# Designing a minibinder for a DUF1684 protein

The target is a DUF1684 domain-containing protein from Lewinella sp. 4G2.

Target sequence: MVLLPNGIYLENILQRKSYTSYADEIKSFQWGLNDEYYDEFTTPLPQEDIADFRAGGGHGFFPVSESNRVTAKFSQNSNADQIVSMETSSGEQKEYQLYGTAAFQLSGKDQELQVFKPTAPESDYLFIPFTDLTNGSDTYAGGRYIEAKLPSDGNIVIDFNQAYHPYCAYTTGYSCPIPPAANHLEFKVEAGVKLPIKE

Starting binder: SGGDSEREEELEKILKELDKILEKLIEMYRILKEIEKEASKNGDDDLYTIAKKMIKIVMNMLVIVLEKLNEVEKELFGIRRRRREAFQ

Computed backbone of the complex, before any changes:
């Protein structure tokens, strides 16, 4: 084992070159999600839960597969100013622009998801809350979220490998949007975050 | 639109380029270790000395790249975290 001046063993770094560019992108997402939850100043977790979460190895994730990153055909809402009130876990409502719909195939099945744009504060990222048949077992019963960049050339990229849980999966005190019924997928989306294995 | 989204794209590009640099440094290290090994086996003291010096340089460059990768990742993670917080 060769120790570098910064305290890292060289042998651990040498294995890094086996990653593809896509695997490195998803690894960056997963590490960033865990980094948020591990840090007492940024975590949504109750303070007493941080130690157990860290000891359990952080978030669970389904195996990464490029087939779970889709390029969907985007149809922008003809009423560009339509604002909808999305129900949240707290009973509070949050306003979003119903930005459009994304049509794609996943696991050989035609799917469609409503795509939202936050209005307060404004963001140039889109928000896609959804539910599927993993909810309540491998994943949080209340569904999961995906973020997406603005459409390009009539298409939007949806990467289910980057699905994450609402904070409400882990704590109270947040107003977490409840995925609309239109965004329920009638199959298991085995990608992205999953609940940690308890041990 | 000139805020966090443009900065995030810039950081993602920088991250990819640093990853490419890191990969090349690891390859250089492996090649130099093979040269060092053969020079030692053949009693080529001049080549052995040069190989050891170059290995030291590559190891220092690995540290620099890894430190910058950590800086880029932390800023990127912060942008993404604040976005997640904003949705909830």

Every structure and binding outcome here is a computed prediction, not a measurement.

## Along the two binder helices

Evaluate E23N + E67I: is this candidate a better binder than the starting design, a worse one, or equivalent? It is predicted to be equivalent, so the start remains the baseline. In helix 1, Asn23 gains a hydrogen bond to target Ser18. In helix 2, Glu67 only grazes target Asn6, and Ile67 finds no stable partner.

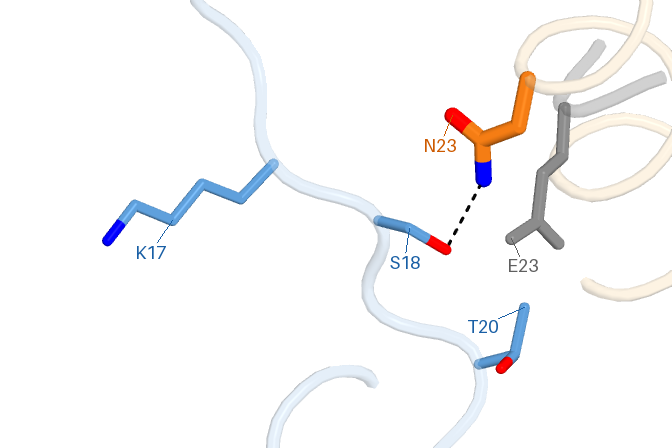
E23N near target Lys17, Ser18 and Thr20, with the old side chain gray, the new one orange and target residues blue. Each close-up shows one of several predicted models, with close polar atoms joined by dashes; the text goes by what most predictions agree on, which may be fewer bonds.

How would S5A + K33A + F77H change the interaction? Probably very little, by prediction, and the baseline stands. Ala5 trades a hydrogen bond to target Asp124 for packing, while binder position 33 stays out of contact. His77 rests on target Trp31 and Gly32 as phenylalanine does, but misses Asp35.

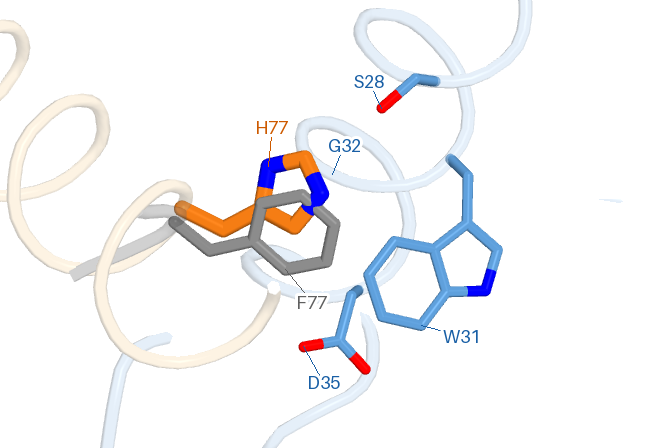
F77H beside target Ser28, Trp31, Gly32 and Asp35.

Can I order I26V + R84K without losing binding? No, predicted binding drops, and neither substitution is kept. The smaller Val26 reaches target Leu14 but not Ile13. Lys84, near the end of helix 2, still packs against target Leu33 and Tyr164 but loses arginine's salt bridge to Glu36. Either loss could be responsible.

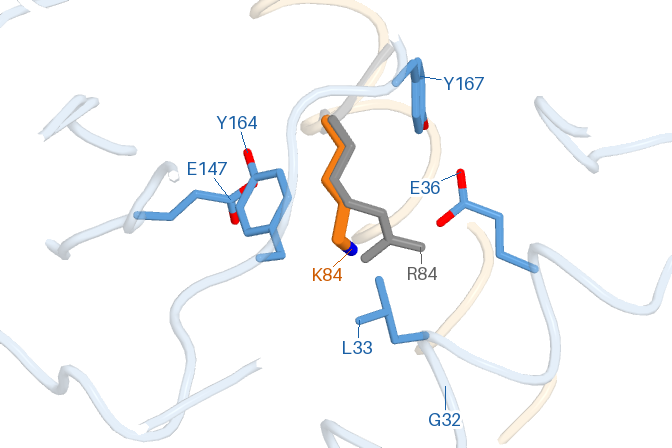
R84K among target Gly32, Leu33, Glu36, Glu147, Tyr164 and Tyr167.

Which binds more tightly, K16R + L69F or the baseline? The candidate is predicted to, and becomes the new baseline. Binder Lys16 and Leu69 make almost no contact, whereas Arg16 and Phe69 both pack against target Tyr19, joined by binder Leu15. Flat guanidinium and phenyl groups suit a tyrosine ring, so covering it from both helices plausibly explains the gain.

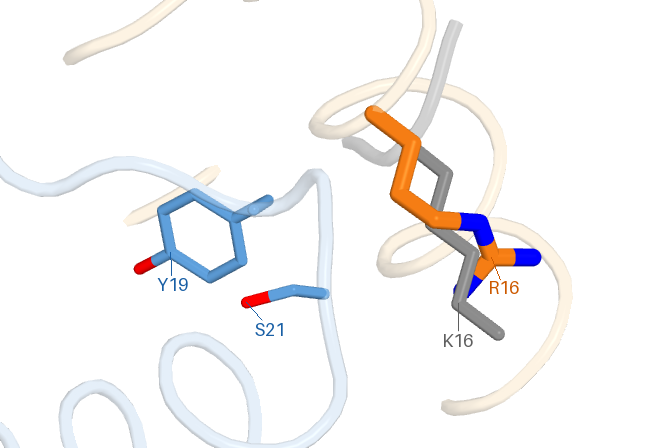
K16R beside target Tyr19 and Ser21.

Is L62F + F69W better, worse or equivalent? It is modelled as equivalent and is not carried forward. Leu62 only brushes target Leu10, while Phe62 reaches Leu4, Leu10 and Ile13. Trp69 keeps target Tyr19 and adds Lys17. The larger rings fit, but more contact brings no evident benefit.

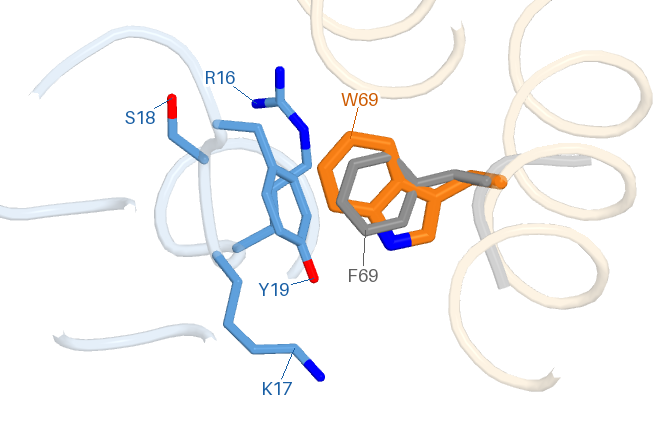
F69W beside target Arg16, Lys17, Ser18 and Tyr19.

## Around target Ser28, Lys149 and Arg16

What would F77H + R80Q do to the interaction? It is predicted to strengthen it, and both substitutions enter the baseline. Gln80 gives up arginine's hydrogen bond to target Ser28. His77 sheds most of phenylalanine's packing and bonds to Ser28's side chain and backbone. Binder Glu73 also bonds to that serine, and binder Arg16 pairs with target Glu25. Since F77H appeared earlier without a gain, histidine may need Arg80 out of the way, though the baseline has also changed.

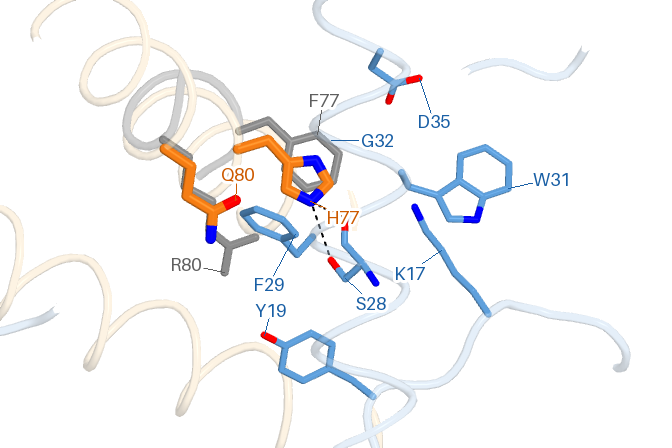
F77H + R80Q with target Lys17, Tyr19, Ser28, Phe29, Trp31, Gly32 and Asp35.

Is S1G + E9D safe to order? Yes, predicted binding holds steady, leaving the baseline unchanged. The binder's first residue hardly meets the target in either form. Asp9 loses glutamate's packing against target Lys149 but keeps the salt bridge, suggesting that charge matters more than length here.

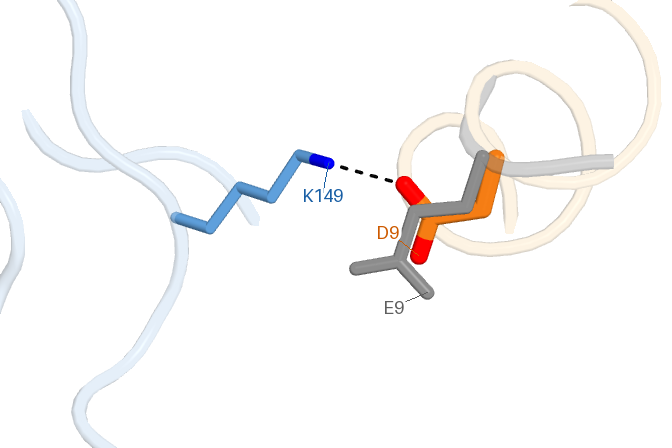
E9D beside target Lys149.

Between R16K + H77N and the baseline, which binds more tightly? The baseline, by a large predicted margin. Binder Lys16 retains neither arginine's packing on target Tyr19 nor its salt bridge to Glu25. Asn77 is polar but makes neither of histidine's bonds to target Ser28. Preserving charge or polarity is apparently insufficient at one or both sites.

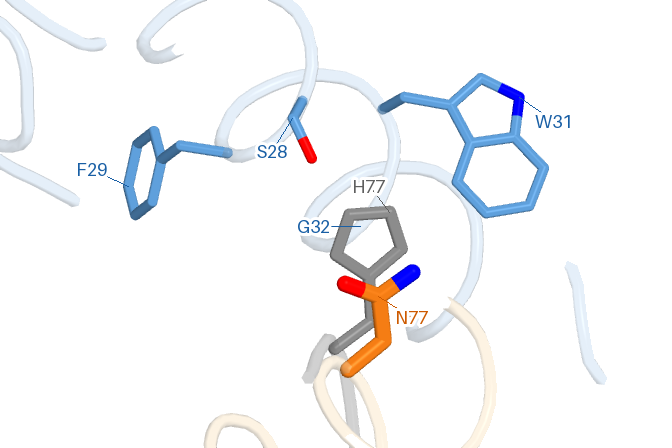
H77N near target Ser28, Phe29, Trp31 and Gly32.

Evaluate E9F + D19E: better, worse or equivalent? The prediction is worse, so it is set aside. Phe9 cannot form a salt bridge with target Lys149, although binder Glu12 takes up that pairing. Glu19 keeps aspartate's salt bridge to target Arg16 but loses hydrogen bonds to that residue's backbone and to Thr20. The shorter acid may fit this loop better.

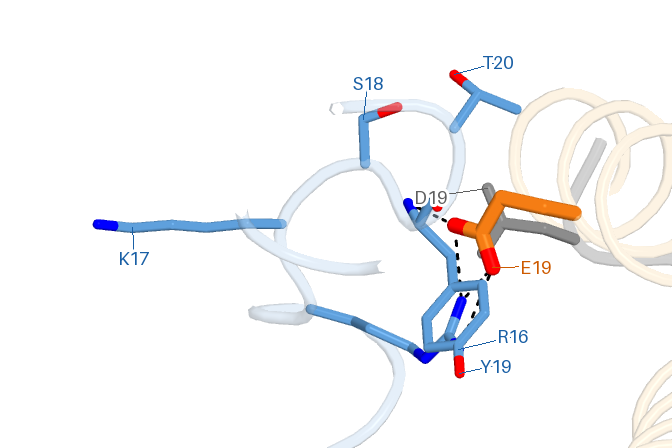
D19E against target Arg16, Lys17, Ser18, Tyr19 and Thr20.

How would G2P + E23N + M59A affect binding? They are expected to strengthen it, and all three join the baseline. Pro2, like glycine, stays at the fringe, and Ala59 touches target Leu4 as methionine does. Asn23 turns a glancing contact with target Arg16 into a hydrogen bond, while binder Glu12 pairs with target Lys149. E23N was part of an earlier neutral candidate, and the contacts single out no cause.

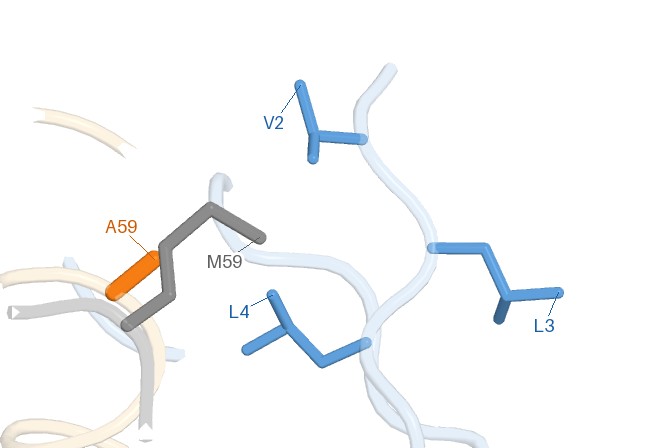
M59A near target Val2, Leu3 and Leu4.

## The far end of helix 2

Can I order E6K + R84V and keep binding? No, predicted binding falls sharply, and the baseline stays. Binder Glu6 only skims target Asp124, whereas Arg84 engages target Leu33, Tyr164 and Glu36. Short, uncharged valine is therefore the likelier cause, but the candidate has no reliable modelled pose in which to check.

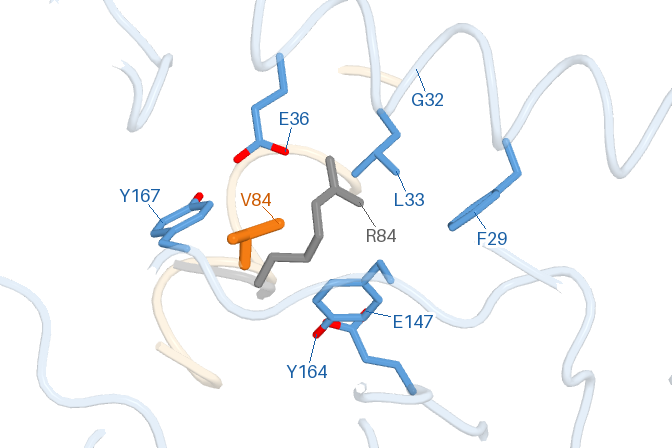
R84V with target Phe29, Gly32, Leu33, Glu36, Glu147, Tyr164 and Tyr167.

Compare L62M + H77S + R83K with the baseline: which is tighter? The baseline is predicted to be far tighter. Met62 preserves packing on target Ile13, and Lys83 preserves contact with target Tyr125 and the salt bridge to Glu147. Ser77 loses histidine's hold on target Ser28 and Gly32, making it the leading suspect.

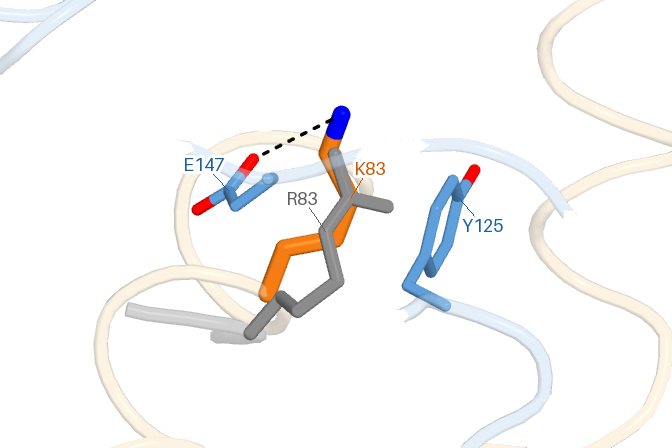
R83K beside target Tyr125 and Glu147.

Is E73S + R84K an improvement, a setback or neither? It is a large predicted setback and is discarded. Ser73 loses glutamate's salt bridge to target Lys17 and hydrogen bond to Ser28, and binder Phe69 slips off target Tyr19. Lys84 again misses target Glu36, suggesting that arginine's reach and branched tip matter beyond its charge.

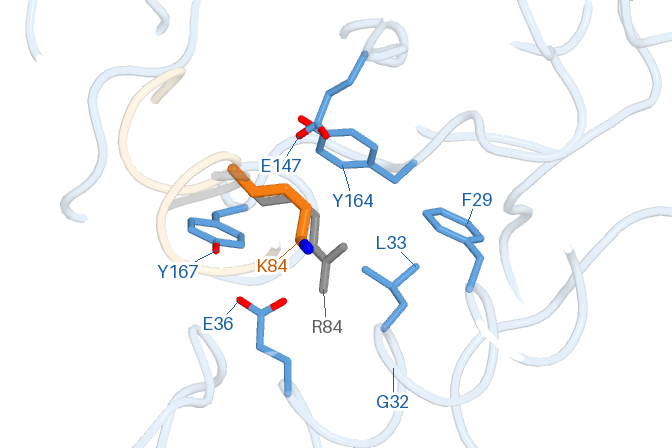
R84K among target Phe29, Gly32, Leu33, Glu36, Glu147, Tyr164 and Tyr167.

How would P2E + H77V alter the interaction? They would greatly weaken it, according to the prediction, so the baseline remains. Binder position 2 stays peripheral. Val77 packs against target Trp31 and Gly32, but its side chain cannot hydrogen-bond to Ser28, and that packing seems a poor replacement.

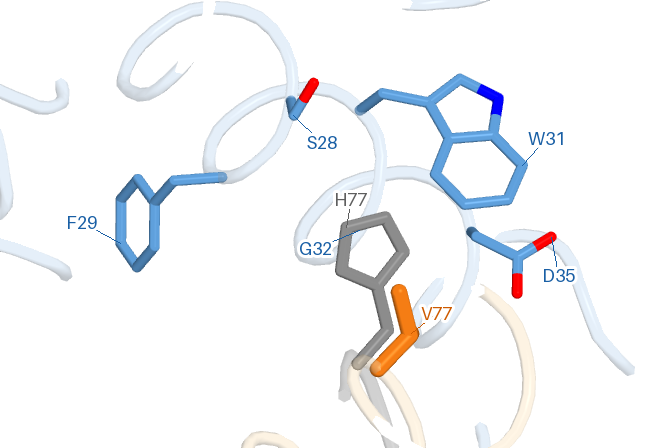
H77V near target Ser28, Phe29, Trp31, Gly32 and Asp35.

## Around target Tyr19 and Ile13

Could I order S5A + E12L without sacrificing binding? Yes, it is expected to hold, though the baseline is unchanged. Ala5 keeps serine's backbone hydrogen bond to target Asp124 and its packing on Asp124 and Tyr125, so the hydroxyl looks dispensable. Leu12 exchanges a salt bridge to target Lys149 for packing on Tyr19, which binder Arg16 leaves.

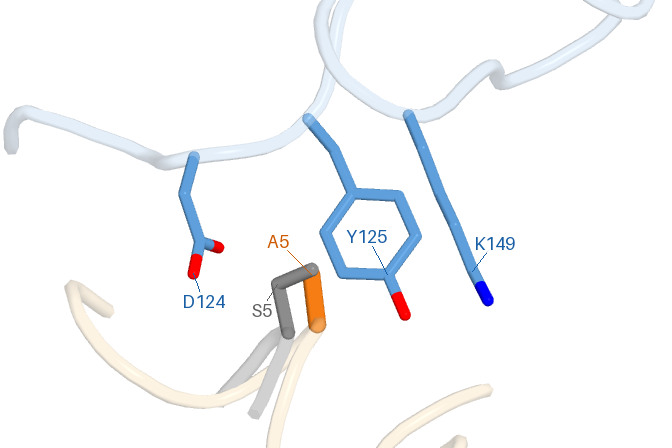
S5A with target Asp124, Tyr125 and Lys149.

Which is tighter, E12N + F69Q or the baseline? The prediction favors the baseline. Asn12 loses the salt bridge to target Lys149, a loss tolerated with leucine. Gln69 still touches target Tyr19 but lacks an aromatic ring, and binder Arg16 lets go of target Tyr19 and Glu25. Poorer coverage of the tyrosine may explain the decline.

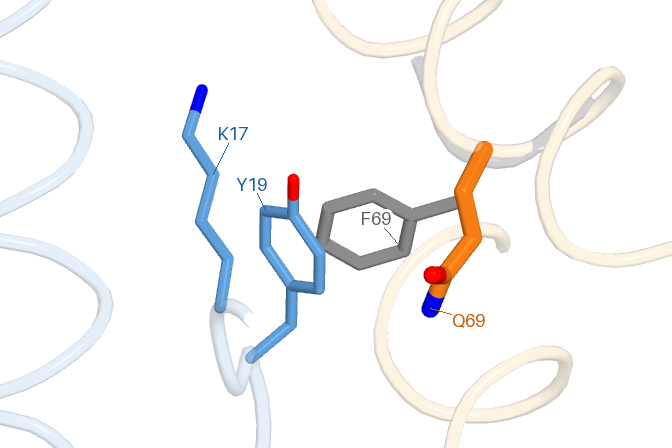
F69Q beside target Lys17 and Tyr19.

Evaluate N23Q + L62Y + R84H: better, worse or equivalent? It is predicted to be much worse and is dropped. Gln23 shifts its hydrogen bond from target Arg16 to Thr20. Tyr62 adds bonds to target Arg16 and the Ile13 backbone, while binder Leu66 loses Ile13. His84 leaves target Leu33 and replaces the Glu36 salt bridge with a hydrogen bond, fitting the pattern of losses whenever Arg84 changes.

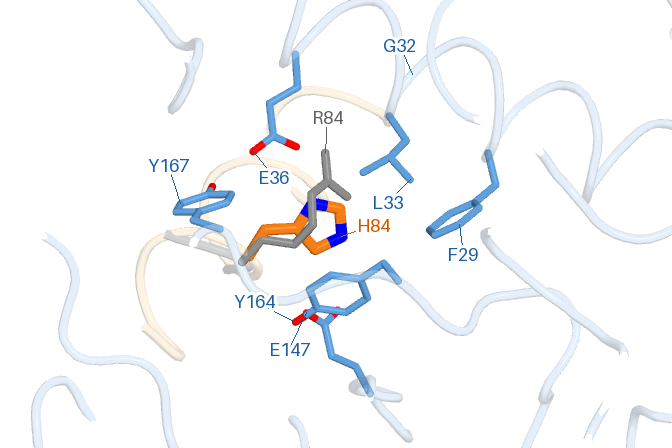
R84H among target Phe29, Gly32, Leu33, Glu36, Glu147, Tyr164 and Tyr167.

What would E8Y + L66F do to binding? They are predicted to weaken it, and the baseline stands. Tyr8 loses glutamate's hydrogen bond to target Tyr125. Phe66 extends leucine's contact with target Ile13 to Ile8 and Arg16, but the binder's own Arg16 loses target Tyr19 and Glu25. The added packing may not repay those losses.

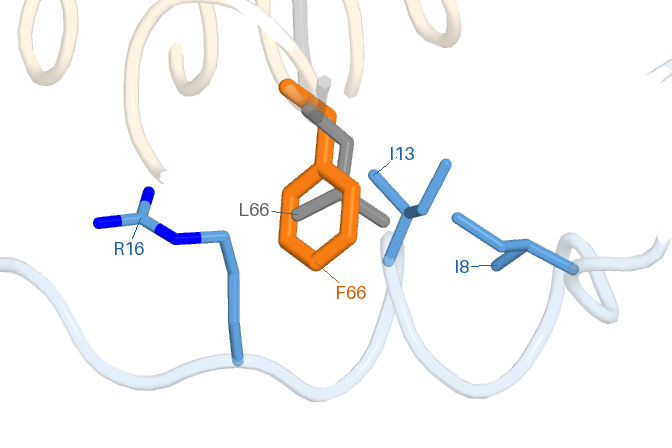
L66F against target Ile8, Ile13 and Arg16.

## What the target wants

The best design carries G2P + K16R + E23N + M59A + L69F + F77H + R80Q and is predicted to bind far better than the start.

Final binder: SPGDSEREEELEKILRELDKILNKLIEMYRILKEIEKEASKNGDDDLYTIAKKMIKIVANMLVIVLEKFNEVEKELHGIQRRRREAFQ

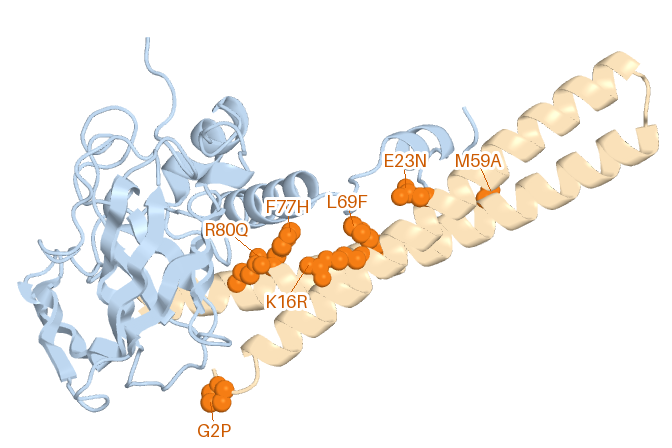
The final complex, with the target pale blue, the binder pale orange and side chains that differ from the start as orange spheres.

Because substitutions always come in groups, individual preferences are inferences. The predictions most consistently favor binder Arg84, spanning target Leu33, Tyr164 and Glu36, and binder His77, bonded to target Ser28 alongside binder Glu73. They also favor covering target Tyr19 with arginine at binder position 16 and an aromatic ring at 69.

In helix 1, the favored design uses Asp19 against the target loop from Arg16 to Thr20, Glu8 against target Tyr125, and an acid at position 9 against target Lys149. Binder Ile26, Tyr29, Leu62 and Leu66 cover the hydrophobic patch of target Leu10, Ile13 and Leu14. Binder Arg83 pairs with target Glu147, while binder Phe87 and Gln88 hydrogen-bond through their backbones to target Tyr96 and Lys94, although those two positions are never varied.

The predictions argue against replacing Arg84, even with lysine, against asparagine, serine or valine at 77, and against enlarging hydrophobic side chains merely to add contact.